A binder for this site must cover exposed hydrophobic side chains on a short helical segment and neighboring strands, while satisfying the backbone groups and acidic residues of the loops around them. The target is the cyanophage baseplate Pam3 plug gp18 domain-containing protein from Peptostreptococcaceae, possibly a single domain of it.

Target sequence: MNLDELTDTTLEEIEYLKIEKENIPYCFTYDYGKHIFEFEISYNEVNDFFTADLYLLEGINKIPIVIGEKIMLNQMLFKTKAYLNINLPKLIPYDFSENSKRAGFDEIDNIYLVVVKDVAI

The starting binder has 69 residues and three helices: MTAEELIQLFRRAKKEIIKAAREMSREEKEAMIALARRKLKNGGELPRKISIYHIALSAVKDVLKEENQ

All structures and binding effects here come from computation, not from experiment. Each mutant is built on the running best and compared with it, and replacements carry forward only where stated.

Problem: Binder I7 in helix 1 touches target Y94, while S58 in helix 3 lies against target F96 and hydrogen-bonds to its backbone. What does I7→V/S58→Y do?

Solution: The pair is predicted to be neutral, so the starting design stays. V7 still meets Y94. Y58 gives up the backbone bond but touches target F96 and S97 and hydrogen-bonds to N110, so gains may offset losses.

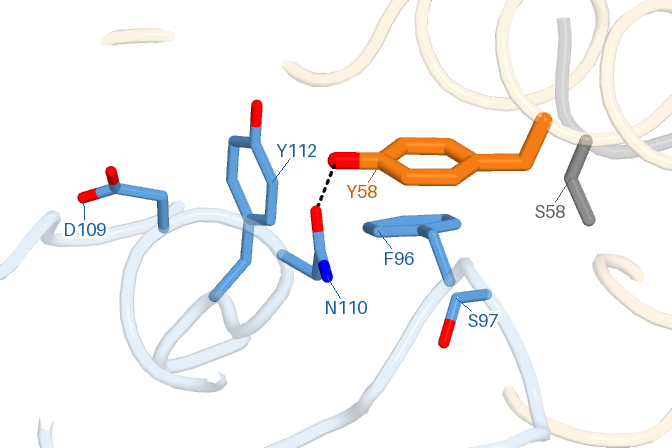
S58→Y is shown with the old side chain in gray, the new in orange, and target residues including F96, S97 and N110 in blue. Dashes in these pictures mark polar contacts in a single prediction; the text counts only contacts that most of the models share.

Problem: Binder loop residue R48 touches target Y16, pairs backbones with it and forms a salt bridge to E20. H54 in helix 3 contacts target Y16, F96 and Y112. How does R48→E/H54→Q fare?

Solution: The modelled interaction gets weaker. E48 retains only the backbone bond, and Q54 reaches only Y112. Either the lost charge pairing or the reduced aromatic contact could be responsible.

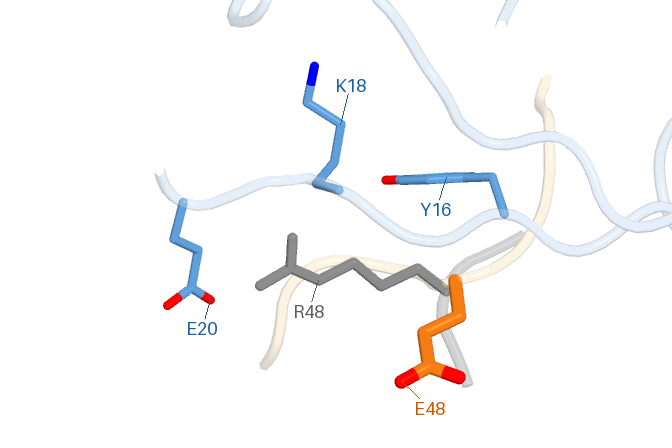
R48→E is shown near target Y16, K18 and E20.

Problem: Binder S58 both touches and hydrogen-bonds to target F96. What follows from S58→L alone?

Solution: It is predicted to be strongly deleterious, and the binder cannot be placed reliably. Since the tyrosine mutant tolerates both extra bulk and loss of that bond, the cause is unclear.

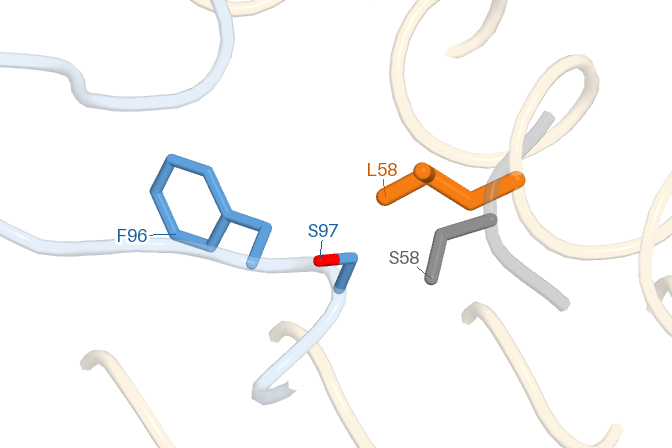
S58→L is shown beside target F96 and S97.

Problem: In helix 1, binder A3 touches target I92 and A13 has no consistent partner. What is the effect of A3→G/A13→Q?

Solution: The pair is computed to be favorable and enters the running best. G3 only grazes the target, but Q13 touches target T7 and D8 and hydrogen-bonds to the backbone of L6 and D8. Binder L9 also gains target D8 and T10. An amide reaching exposed backbone is a plausible benefit, though neither replacement is tested alone.

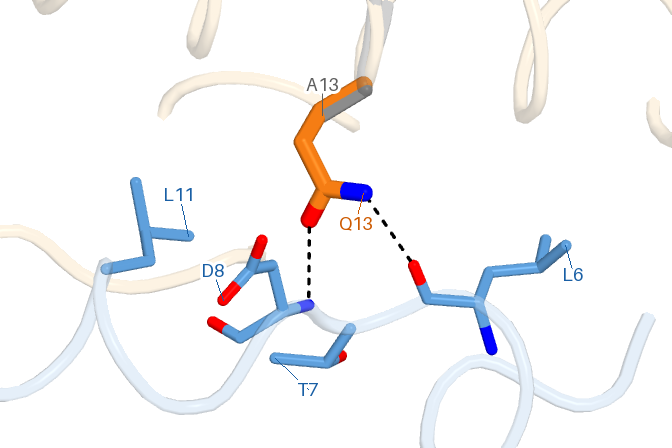
A13→Q is shown with target L6, T7, D8 and L11.

Problem: Binder I17 in helix 1 rests against target M1 and L3. What happens with I17→N?

Solution: Predicted binding weakens. N17 merely brushes target L3, L6 and T7, and binder L9 loses its new contacts. A polar amide is probably a poor cover for this greasy patch.

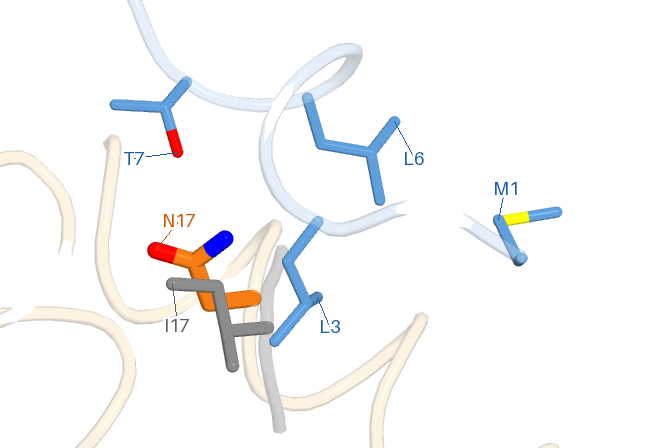
I17→N is shown with target M1, L3, L6 and T7.

Problem: Binder L6 in helix 1 contacts target I14 and V114. Does its isomer, in L6→I, behave differently?

Solution: The replacement is predicted to be beneficial and joins the running best. I6 keeps I14 and trades V114 for target V116, while binder L9 gains target L11. With size unchanged, branching nearer the backbone presumably fits this hydrophobic surface better.

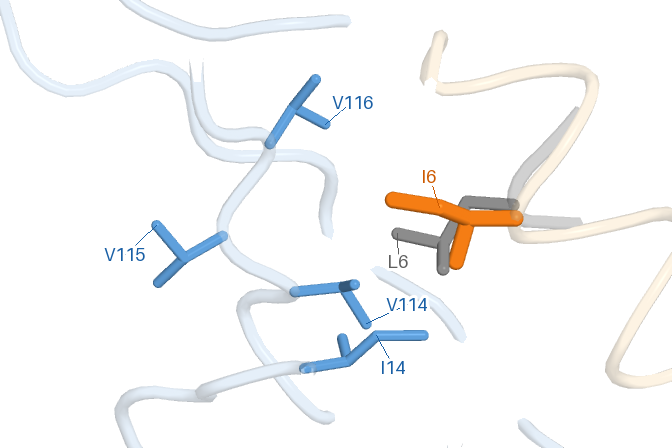
L6→I is shown with target I14, V114, V115 and V116.

Problem: Binder I7 touches target Y94, and Q13 bonds to the backbone of target L6 and D8. What does I7→S/Q13→E do?

Solution: The modelled interaction gets much weaker. S7 hardly reaches Y94, and E13 loses the backbone bonds while bringing negative charge near D8. Glutamate lacks glutamine's donor group, so this is a likely cost, but the lost hydrophobic contact may matter too.

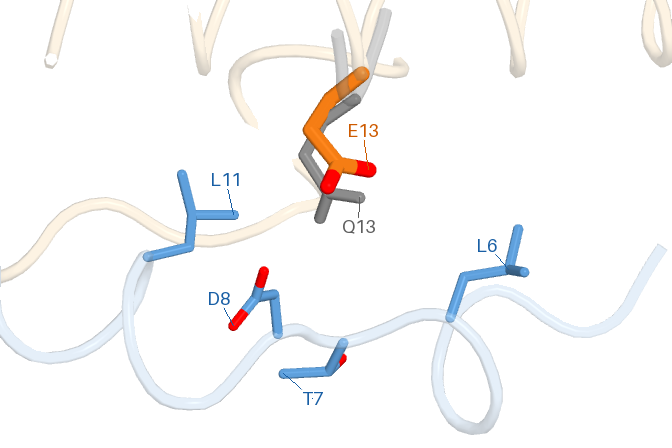
Q13→E is shown with target L6, T7, D8 and L11.

Problem: Binder A21 in helix 1 grazes target M1. In helix 3, Y53 touches target L3, and I55 touches target L11 and F96. How does A21→G/Y53→S/I55→L compare?

Solution: The combination is computed to be unfavorable. G21 and L55 keep their predecessors' partners, but S53 and binder I17 both lose L3. Uncovering that leucine may be the cost, although glycine can also loosen a helix.

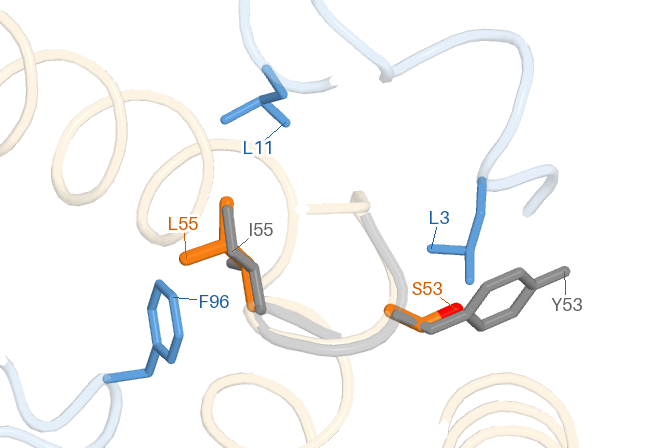
I55→L and Y53→S are shown with target L3, L11 and F96.

Problem: Binder M1 lightly brushes target T10, V116 and K117, while F10 in helix 1 contacts target L11, I14, Y94, F96 and V114. What comes of M1→W/F10→M?

Solution: A large loss of affinity is predicted. W1 touches T10, and M10 no longer reaches I14 or V114. A flexible chain probably fills this pocket less well than a ring, though the tryptophan's share is unknown.

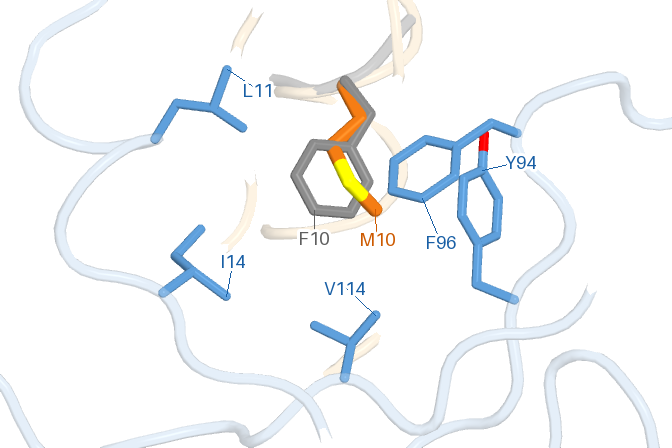
F10→M is shown among target L11, I14, Y94, F96 and V114.

Problem: Binder K41 in helix 2 has no lasting target contact. What does K41→A change?

Solution: Modelled binding is essentially unchanged, and the running best stays. A41 has no steady partner either, as expected for a position outside the interface.

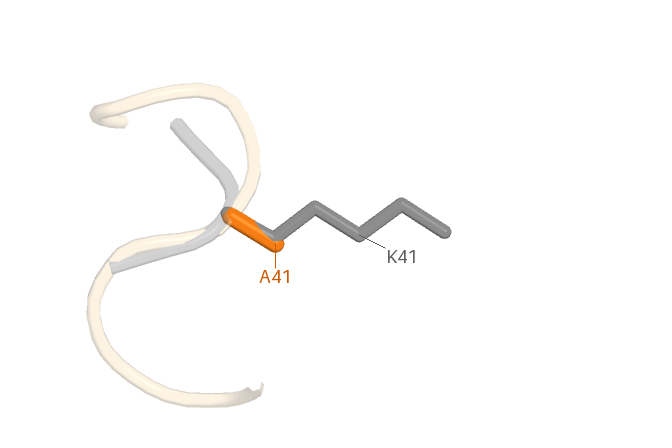
K41→A is shown with no target residue close enough to draw.

Problem: Binder I6 touches target I14 and V116. Loop residue I50 contacts target L11, I14, Y16 and F96 and pairs backbones with I14. What about I6→Y/I50→Y?

Solution: This mutant is computed to be highly unfavorable, with no trustworthy bound arrangement. One or both rings may be too bulky for the space around target I14.

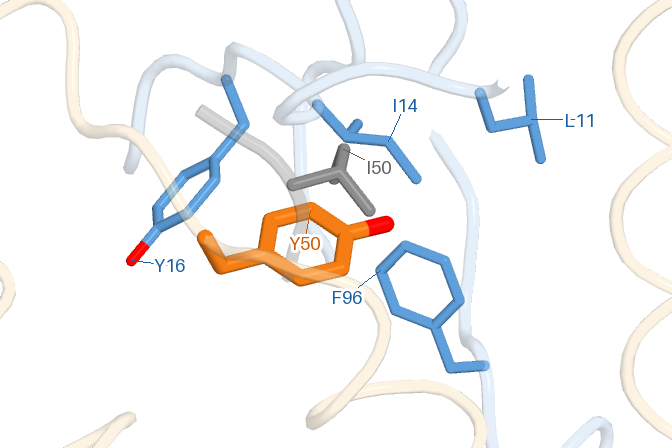
I50→Y is shown with target L11, I14, Y16 and F96.

Problem: With binder I6 lying against target I14 and V116, what is the result of I6→G?

Solution: The modelled interaction gets far weaker, and the binder's placement becomes uncertain. Glycine removes the hydrophobic side chain and favors helices poorly, and both effects may contribute.

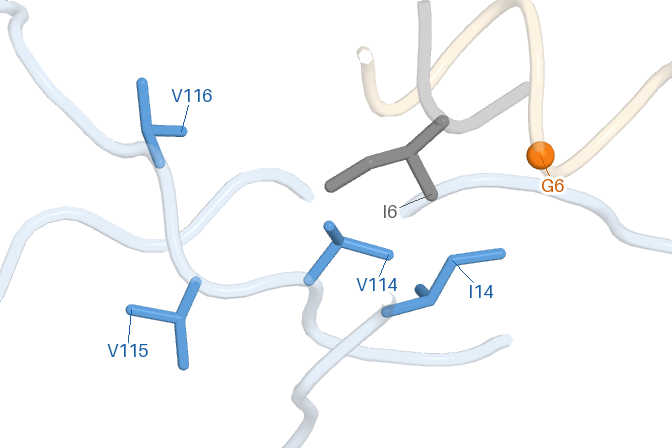
I6→G is shown with target I14, V114, V115 and V116.

Problem: Binder L35 in helix 2 and loop residue G43 lack steady target contacts, while S58 touches and bonds to target F96. How does L35→K/G43→P/S58→P fare?

Solution: The trio is predicted to be beneficial, and all three enter the running best. K35 has no steady partner, P43 grazes target Y16, and P58 lies against target F96 and S97. Binder K14 gains a salt bridge to target E98. The prolines may stiffen a useful conformation, but no single replacement can take the credit.

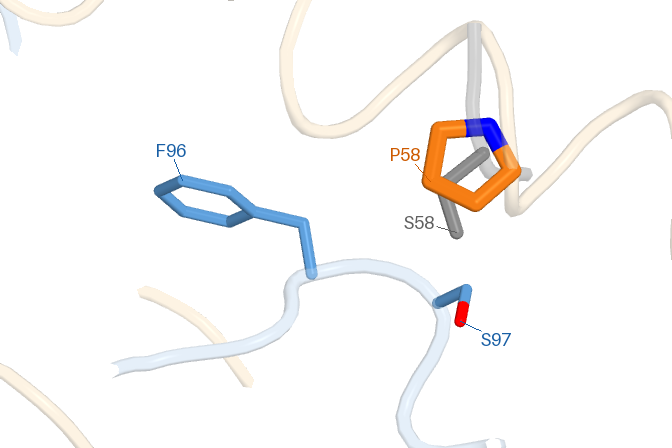
S58→P is shown beside target F96 and S97.

Problem: Binder A56 in helix 3 touches target L3. What does A56→S do?

Solution: It is computed to be neutral and is not kept. S56 still touches L3, suggesting that either small side chain fits.

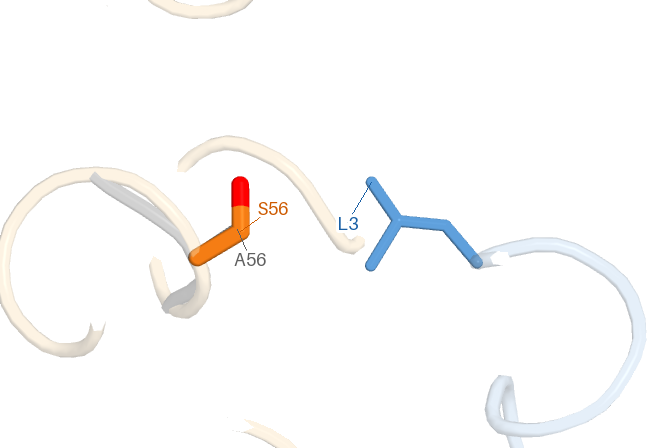
A56→S is shown beside target L3.

Problem: Binder loop residue P47 touches target E15, and R48 touches and pairs backbones with target Y16. I52 in helix 3 contacts target L3, T7 and L11. What follows from P47→S/R48→V/I52→L?

Solution: Predicted binding falls sharply. S47 only grazes Y16, V48 keeps just the backbone bond, and L52 exchanges its three partners for target L6. Binder L9 and R12 also lose target D8, suggesting that the disturbance spreads to helix 1.

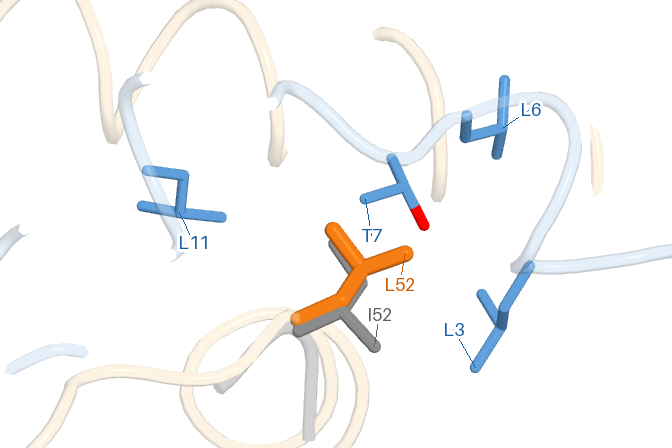
I52→L is shown with target L3, L6, T7 and L11.

Problem: Binder I55 in helix 3 contacts target L11 and F96. What is the effect of I55→V?

Solution: The modelled interaction holds about level, so I55 stays. V55 keeps F96 but loses L11, which binder Q13 now touches, perhaps in compensation.

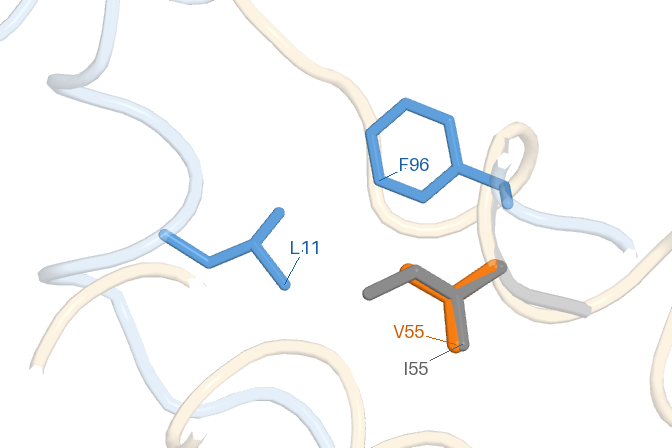
I55→V is shown with target L11 and F96.

Problem: Binder loop residue M24 touches target M1, I52 meets target L3, T7 and L11, and I55 meets target L11 and F96. How does M24→F/I52→V/I55→Y compare?

Solution: It is predicted to be severely deleterious. F24 and Y55 keep the same partners, but V52 retains only L3, and binder L9 and R12 lose target D8. A smaller residue at 52 beside a larger one at 55 may distort the fit.

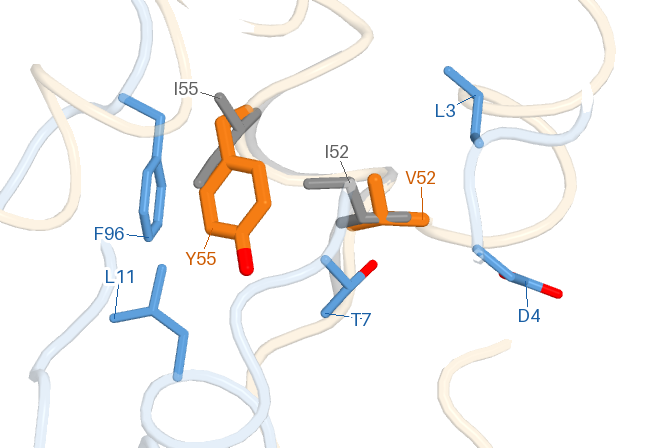
I52→V and I55→Y are shown with target L3, D4, T7, L11 and F96.

Problem: In helix 1, binder R12 forms a salt bridge to target D8, and Q13 bonds to the backbone of target L6 and D8. What does R12→P/Q13→E do?

Solution: The computed effect is strongly unfavorable. P12 has no steady contact and E13 touches only target L11, so both polar links to D8 disappear. Proline may also disrupt the helix.

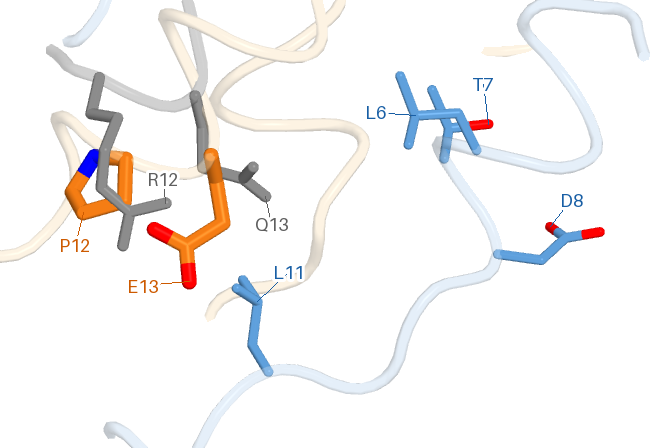
Q13→E and R12→P are shown with target L6, T7, D8 and L11.

The overall best design carries A3→G/L6→I/A13→Q/L35→K/G43→P/S58→P. It is predicted to bind far better than the start, with a confidently modelled interface.

Final sequence: MTGEEIIQLFRRQKKEIIKAAREMSREEKEAMIAKARRKLKNPGELPRKISIYHIALPAVKDVLKEENQ

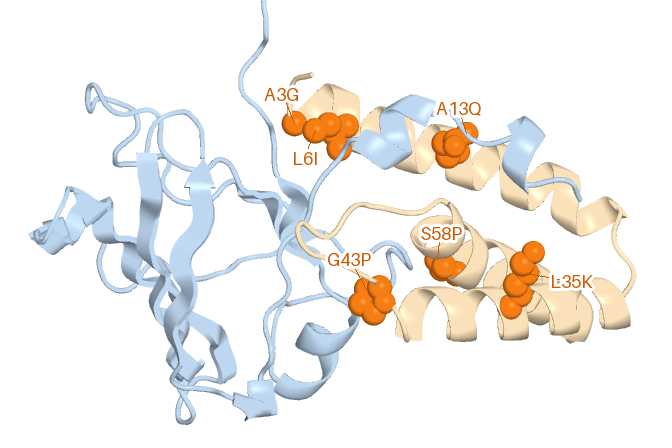
The final complex shows the target in pale blue, the binder in pale orange, and side chains that differ from the start as orange spheres.

The predictions favor a closely fitted hydrophobic center: binder F10 and I50 against target L11, I14 and F96, isoleucine at binder position 6 against target I14 and V116, and nonpolar residues at 17 and 52 over target L3. Around it, they favor binder R12 and Q13 at the target's D8 loop, K14 near target E98, and R48 and H54 against target Y16, with the binder's loop pairing backbones with target I14 and Y16. Binder position 58 accommodates serine, proline or tyrosine in the designs tried, while 41, 55 and 56 tolerate modest changes.

Among single replacements, the predictions argue against glycine at binder position 6, asparagine at 17 and leucine at 58. Less certainly, because these come in combinations, they discourage an acid at 13 or 48, proline at 12, tyrosine at 6 or 50, and giving up F10 or I52.